The binder covers a patch of helices and neighboring loops on a TIR domain-containing protein from Pseudomonadota, where charged side chains lie beside hydrophobic ones. It is a helical minibinder of 94 residues. All complexes here are computer models, and the binding outcomes are predicted from them rather than measured.

Target: MIAKSMDSGAVLRESSELDPSTKKFDVFLCHAIRDAEIVLGAKRILEQQNLQVYVDWIVDPEMDRTAVTAKTAATLRNRMQCSSSLLYLFSNNSKRSRWMPWELGYFDGLKGNVGVLPVTPDIGDLDFTQEEYLDLYPKVELINSSLIVNRTKNNPVRAEDRDNYKPFSSWVGGTDKLRL

Starting binder: KEIEDLSEDQLENALNYAYKEAVLKAEKDPEKYAYLRELAREVKKKEDALDEAEGEEREELIEELKELFREIVEEIERHGASEEFRERWERYRQ

A model of the two together, with the target as the first chain:
Amino acid sequence: MIAKSMDSGAVLRESSELDPSTKKFDVFLCHAIRDAEIVLGAKRILEQQNLQVYVDWIVDPEMDRTAVTAKTAATLRNRMQCSSSLLYLFSNNSKRSRWMPWELGYFDGLKGNVGVLPVTPDIGDLDFTQEEYLDLYPKVELINSSLIVNRTKNNPVRAEDRDNYKPFSSWVGGTDKLRL
Amino acid sequence: KEIEDLSEDQLENALNYAYKEAVLKAEKDPEKYAYLRELAREVKKKEDALDEAEGEEREELIEELKELFREIVEEIERHGASEEFRERWERYRQ
Repeated sequence: MIAKSMDSGAVLRESSELDPSTKKFDVFLCHAIRDAEIVLGAKRILEQQNLQVYVDWIVDPEMDRTAVTAKTAATLRNRMQCSSSLLYLFSNNSKRSRWMPWELGYFDGLKGNVGVLPVTPDIGDLDFTQEEYLDLYPKVELINSSLIVNRTKNNPVRAEDRDNYKPFSSWVGGTDKLRL
Repeated sequence: KEIEDLSEDQLENALNYAYKEAVLKAEKDPEKYAYLRELAREVKKKEDALDEAEGEEREELIEELKELFREIVEEIERHGASEEFRERWERYRQ
């Protein structure tokens, strides 16, 4: 049996592990709890690209989101301030969320790197007509196990096609937010 | 004291907690928690149906969700529930 212990001296510690309230994330994953399986799938794909992902019930399991409180709001603001982007998981479940629209508005005003990922077991049932404000933001697609951010279209630019699409990892924290 | 006495709001909160615990456990050890994952997916399926249901269909779905909650708690306990989980849901083990 290998009895070798990990050499803790060789493991670099992030400052966020010493003070969880300052931990940095690449992606604040904005979602409804009923989408938890999809959330874990998205988290795995993002982590495979070496991105740090915030999922509230994983990172802050003691936070009570069923109560709308100043403490919960302060925690969410801090986590969004420490995140480079927000990924909004749009589903039939997200339409009933009390916190998701608030998180979206806060992050859009804070940094603006907001992407919308439509998720559902049956994508044909997803109805965007009641959330027209989501059209302001680039849509994220899963293509061949990679997430791609698509510029919001209102009259396709005839410039280089590369300017209209980015891998998610290249878009995170970037200055071109691909939004209207 | 029993699951039958929960309001719809209380049942929803209990189911959301059980659902996330089930999904997380199944992610960490899919073979051990395969049945728990199955139960969690049934909860989500019935909750989605409940959002559109009325009358007798709604009442039937609520009763089915209460039974699924019992099954999830029993399955988690079979695998050695954490102390936190036990403290929170112990009283539903009639």

Each mutant is made from the best design so far, the incumbent, and compared with it. Mutations are always in the binder, and only those of a new incumbent carry forward.

What happens on changing Asp48 to Ser in helix 2?

Result: The mutant is expected to be a far weaker binder. Asp48 forms a salt bridge with target Arg34, and with serine the model finds no reliable placement for the binder. A short, neutral side chain cannot pair charges, which suggests that this bridge helps anchor the complex.

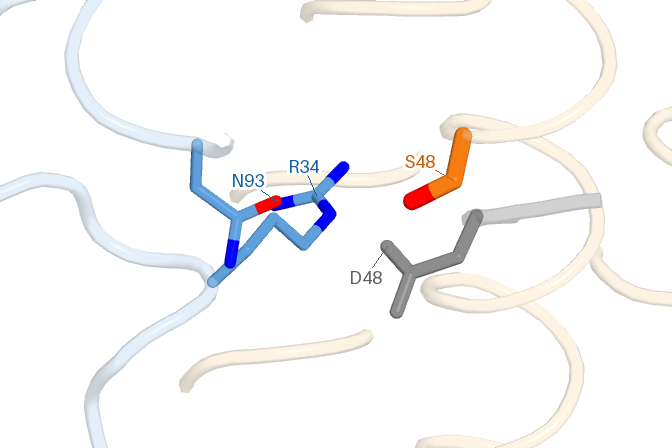
Asp48 to Ser near target Arg34 and Asn93, with the old side chain gray, the new one orange and target residues blue. In every panel, a dashed line is a polar contact in that particular model; the discussion ignores those that don't recur across predictions.

How does Lys20 to Phe with Glu27 to Met, both in helix 1, fare?

Result: A much weaker binder is expected, and its position is uncertain. Lys20 rests against target Ile33 and Trp57, while Glu27 lies against target Leu40 and pairs with target Arg44. Methionine gives up that pairing and phenylalanine adds rigid bulk, so either could be responsible.

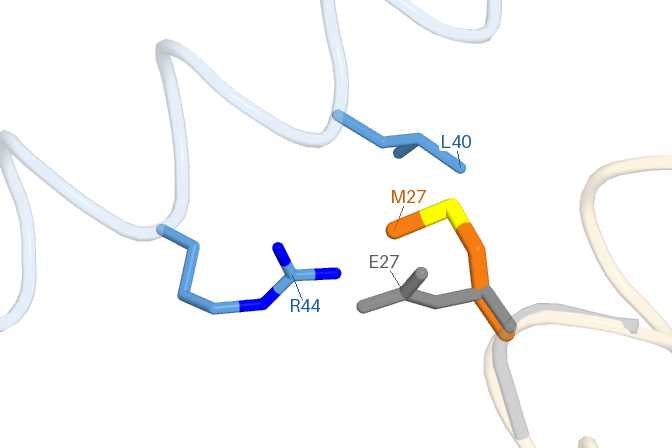
Glu27 to Met, laid onto the earlier design's pose, with target Leu40 and Arg44.

What follows from Tyr19 to Arg, Glu27 to Lys, Arg37 to Pro and Glu47 to Ser?

Result: This mutant is expected to bind far more weakly, with no trustworthy docking. In the incumbent, Tyr19 hydrogen-bonds to the backbone of target Arg34, and Glu47 pairs with that arginine's charge. Ser47 cannot keep the pairing, Lys27 would face a like charge in target Arg44, and Pro37 may distort helix 2. No single mutation can be blamed.

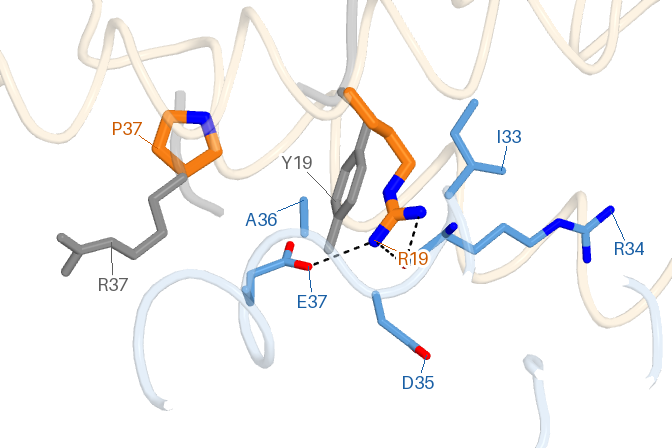
Tyr19 to Arg and Arg37 to Pro beside target Ile33 through Glu37.

What about Glu12 to Ala, Val23 to Ile, Lys44 to His and Glu47 to Ala?

Result: Again the expectation is a far weaker binder, with no dependable placement. Glu12 and Lys44 only graze the target, but Val23 nestles against target Ala36, Glu37 and Leu40, where isoleucine may be crowded. Losing the salt bridge from Glu47 to target Arg34 is another possible cause.

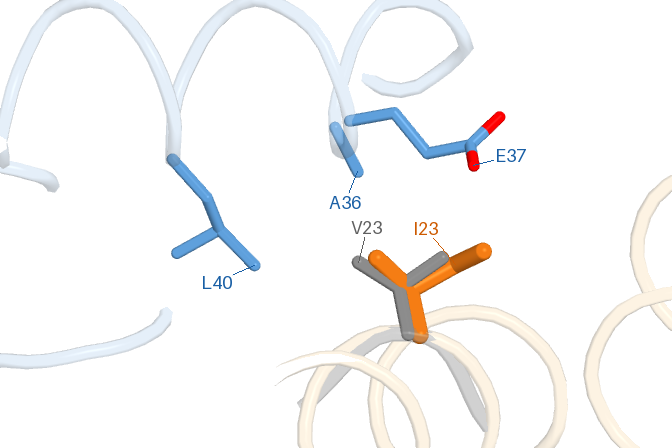
Val23 to Ile with target Ala36, Glu37 and Leu40.

How does Lys44 to Leu in helix 2 compare?

Result: It is expected to be a stronger binder and becomes the incumbent. Lysine merely brushes target Arg34 and Asn93, whereas leucine settles against Arg34. An arginine has a hydrocarbon stem beneath its charged tip, so leucine plausibly supplies nonpolar contact while removing a positive charge from beside it.

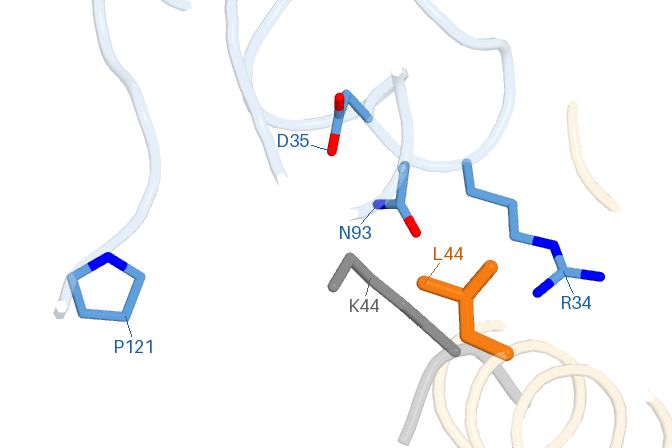
Lys44 to Leu with target Arg34, Asp35, Asn93 and Pro121.

What comes of Arg41 to Lys with Leu44 to Ala, both in helix 2?

Result: The pair is expected to make a much weaker binder, which the model cannot place with confidence. Arg41 forms a salt bridge with target Glu37, and the shorter lysine may not reach. Alanine probably also gives up leucine's contact with target Arg34.

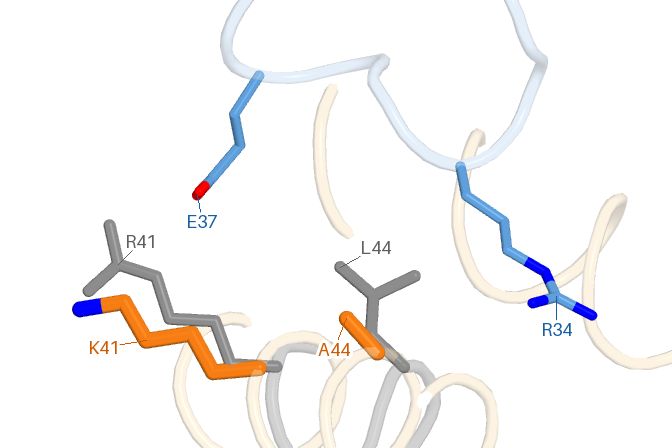
Arg41 to Lys and Leu44 to Ala with target Arg34 and Glu37.

What is the effect of Leu24 to Met with Arg41 to Ile?

Result: A far weaker binder is expected. Met24 keeps leucine's contact with target Trp57, but Ile41 loses the bridge to target Glu37, making it the likelier cause. A new hydrogen bond from binder Arg88 to the backbone of target Pro61 does not compensate.

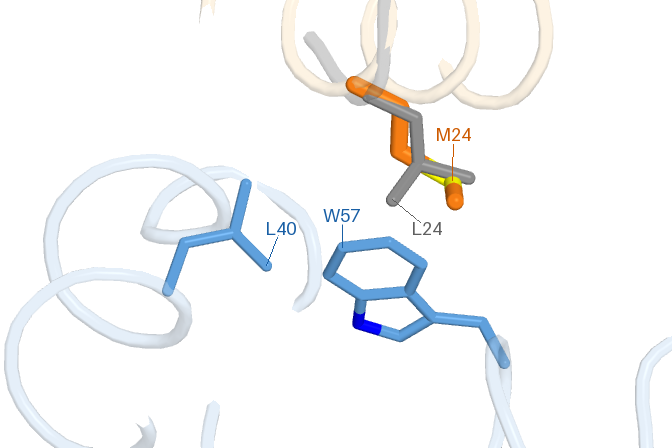
Leu24 to Met with target Leu40 and Trp57.

What does Arg41 to Ile do alone?

Result: This too is expected to be a far weaker binder. Isoleucine makes no lasting contact with the target, and the bridge to target Glu37 is gone. This mutation is enough to account for the previous outcome, leaving the effect of Met24 unknown.

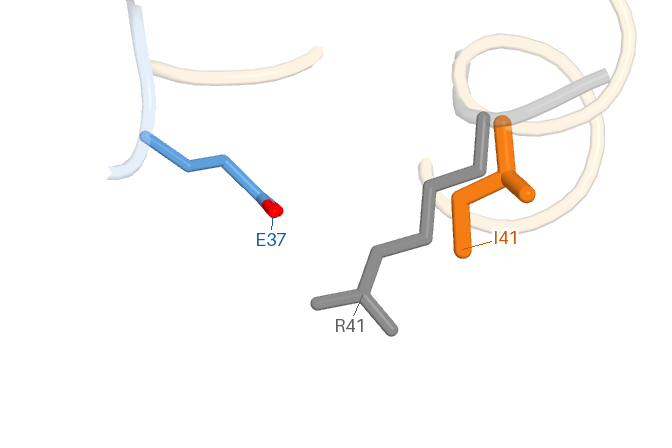
Arg41 to Ile with target Glu37.

How does Val23 to Trp with Asp51 to Gln turn out?

Result: The mutant is expected to be a weaker binder. Trp23 meets the same target residues as valine, but neutral Gln51 gives up aspartate's salt bridges to target Arg34 and Arg96. The binder moves, perhaps to accommodate tryptophan, and Asp48 also parts from Arg34. New hydrogen bonds from binder Asn16 to Arg34 and binder Arg88 to the backbone of target Glu62 apparently cannot offset these losses.

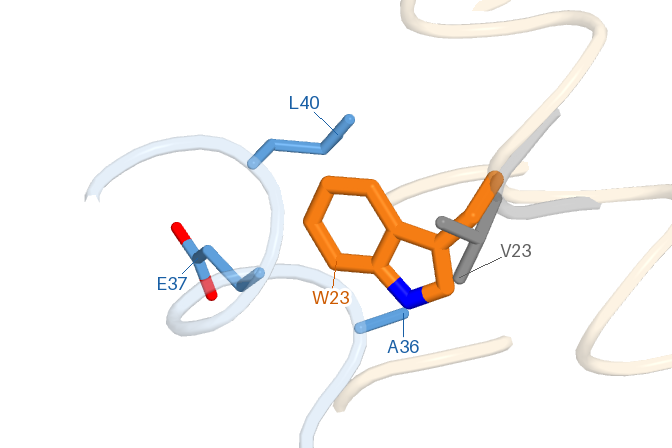
Val23 to Trp with target Ala36, Glu37 and Leu40, the old binder laid onto the new pose.

What happens with Asn13 to Phe and Arg41 to Asn?

Result: Expect a much weaker binder, without a reliable docked position. Asn13 in helix 1 hydrogen-bonds to target Thr66, which a phenylalanine side chain cannot do. Asn41 has neither the length nor the charge to replace arginine opposite target Glu37.

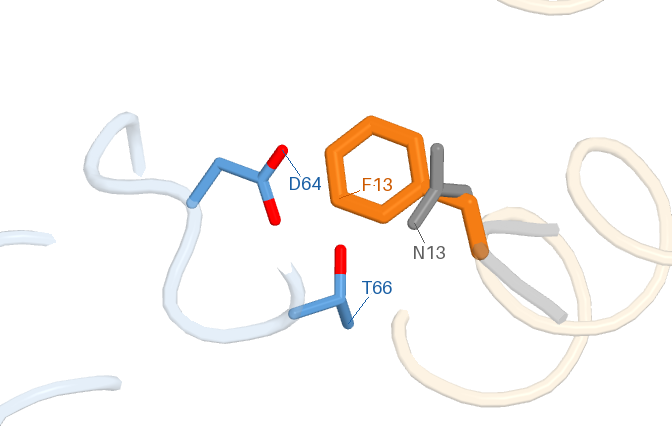
Asn13 to Phe, laid onto the earlier design's pose, with target Asp64 and Thr66.

What about Leu24 to Met, Tyr35 to Arg, Leu44 to Lys and Val73 to Leu?

Result: Together they are expected to give a far weaker binder. Met24 still meets target Trp57, and positions 35 and 73 make no stable target contact before or after. Lys44 returns to grazing target Arg34, undoing the earlier gain, though the contacts do not fully explain so large a drop.

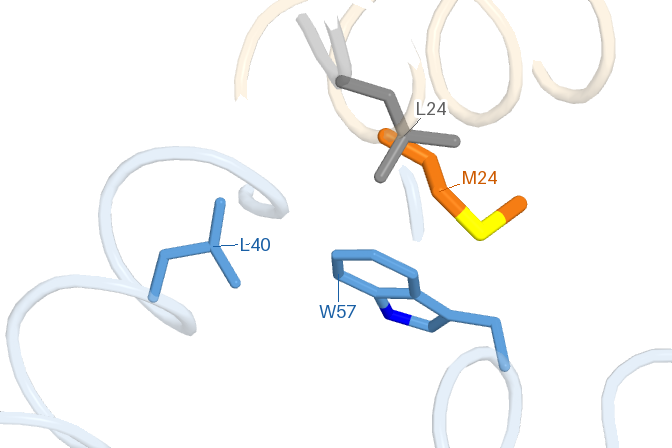
Leu24 to Met beside target Leu40 and Trp57.

How does Glu12 to Asp with Arg41 to Lys fare?

Result: Although both keep their charge, the mutant is expected to be a far weaker binder. Asp12 gains only a glancing contact with target Arg34, and Lys41 fails to hold target Glu37. Arginine's reach and broad, hydrogen-bonding tip seem to matter from this position.

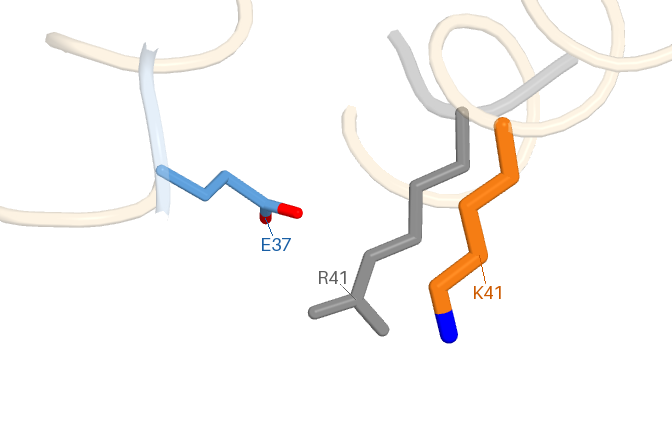
Arg41 to Lys with target Glu37.

What does Arg41 to Asn do alone?

Result: A far weaker binder is expected here too. The bridge to target Glu37 disappears with nothing in its place. Since polar asparagine and nonpolar isoleucine both fail, the likely problem is leaving that glutamate without a partner.

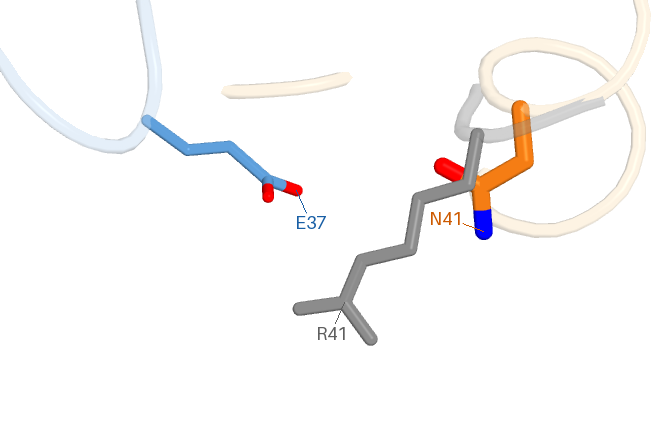
Arg41 to Asn with target Glu37.

What follows from Leu24 to Ala, Leu44 to Met, Glu47 to Leu and Arg88 to Lys?

Result: This combination is expected to be a weaker binder. Ala24 still touches target Trp57, and Met44 and Leu47 lie against target Arg34. However, Arg34 loses its salt bridges to positions 47 and 48 and its backbone hydrogen bond to Tyr19. Those losses appear to outweigh new bridges from binder Glu12 to Arg34 and binder Lys88 to target Asp64.

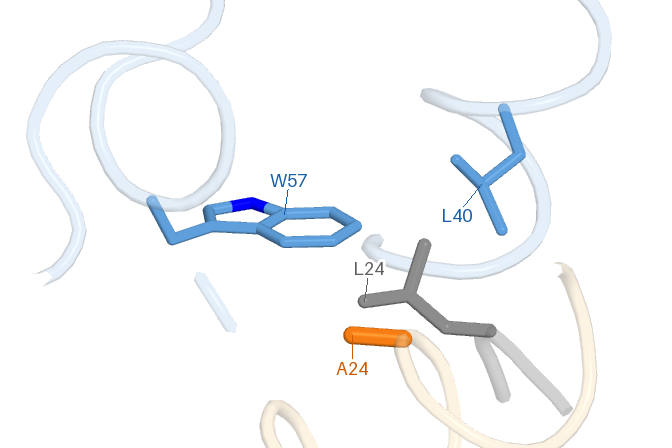
Leu24 to Ala with target Leu40 and Trp57.

What comes of Tyr17 to Arg, Ala18 to Val, Lys20 to Gln and Leu24 to Tyr, all in helix 1?

Result: The mutant is expected to be a stronger binder and takes over as incumbent. The binder repositions, and Tyr24 spreads across target Leu40, Trp57 and Ile58, where leucine reached only Trp57. Arg17 gains a hydrogen bond to the backbone of target Pro61, Gln20 keeps Trp57 but leaves target Ile33, and Val18 stays clear of the target. Wider coverage of the hydrophobic patch is a plausible reason, although no mutant isolates it.

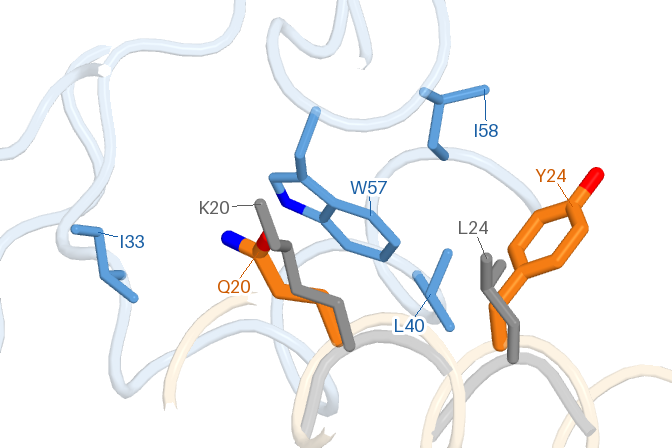
Leu24 to Tyr and Lys20 to Gln with target Ile33, Leu40, Trp57 and Ile58.

What is the effect of Lys1 to Met, at the start of the chain?

Result: It is expected to be about as strong a binder as the incumbent, which stays. The modeled binder shifts, but neither side chain engages the target.

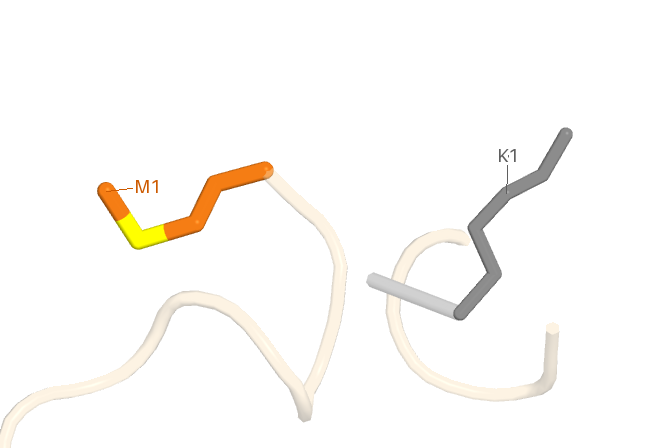
Lys1 to Met, the old binder laid onto the new pose, with no target residue close enough to draw.

How does Tyr19 to Arg with Arg41 to Gln compare?

Result: A stronger binder is expected, and it becomes the incumbent. Gln41 lets go of target Glu37, but Arg19 takes over the salt bridge while keeping the hydrogen bond to the backbone of target Arg34. The binder resettles, Gln20 gains a hydrogen bond to the backbone of target Ile33, and binder Glu84 comes near the like-charged target Glu62. Arg41 thus seems dispensable once another residue partners Glu37, though neither mutation is tested alone.

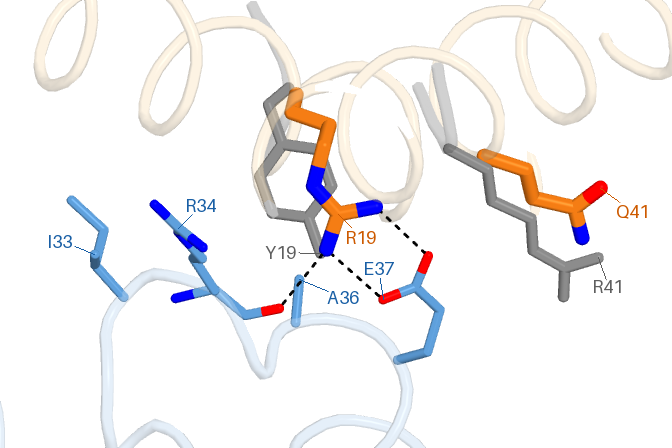
Tyr19 to Arg and Arg41 to Gln with target Ile33, Arg34, Ala36 and Glu37.

This mutant is the best overall. It is expected to be a far stronger binder than the starting design, and its interface is modeled with confidence. It carries Tyr17 to Arg, Ala18 to Val, Tyr19 to Arg, Lys20 to Gln, Leu24 to Tyr, Arg41 to Gln and Lys44 to Leu.

Final binder: KEIEDLSEDQLENALNRVRQEAVYKAEKDPEKYAYLRELAQEVLKKEDALDEAEGEEREELIEELKELFREIVEEIERHGASEEFRERWERYRQ

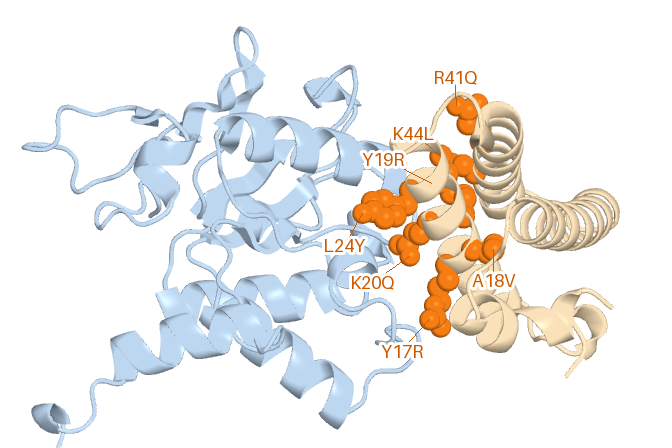
The final complex, target pale blue and binder pale orange, with side chains that differ from the start as orange spheres.

For this target, the predictions favor surrounding its Arg34 with acidic binder residues at positions 12, 47, 48 and 51, the last also reaching target Arg96, and with a nonpolar leucine at 44. Target Glu37 is best served by an arginine, from binder position 19 or 41, and target Arg44 pairs with binder Glu27. In the favored design, compact Val23 sits against target Ala36 and Glu37, aromatic Tyr24 covers target Leu40, Trp57 and Ile58, and Arg19, Gln20 and Arg88 hydrogen-bond to the backbone of the target's loops.

The predictions argue against neutralizing the acids facing target Arg34, placing lysine at binder position 44, or removing Arg41 without giving target Glu37 another partner. Extra bulk at binder position 23 is also suspect, though it is only ever tried alongside other mutations.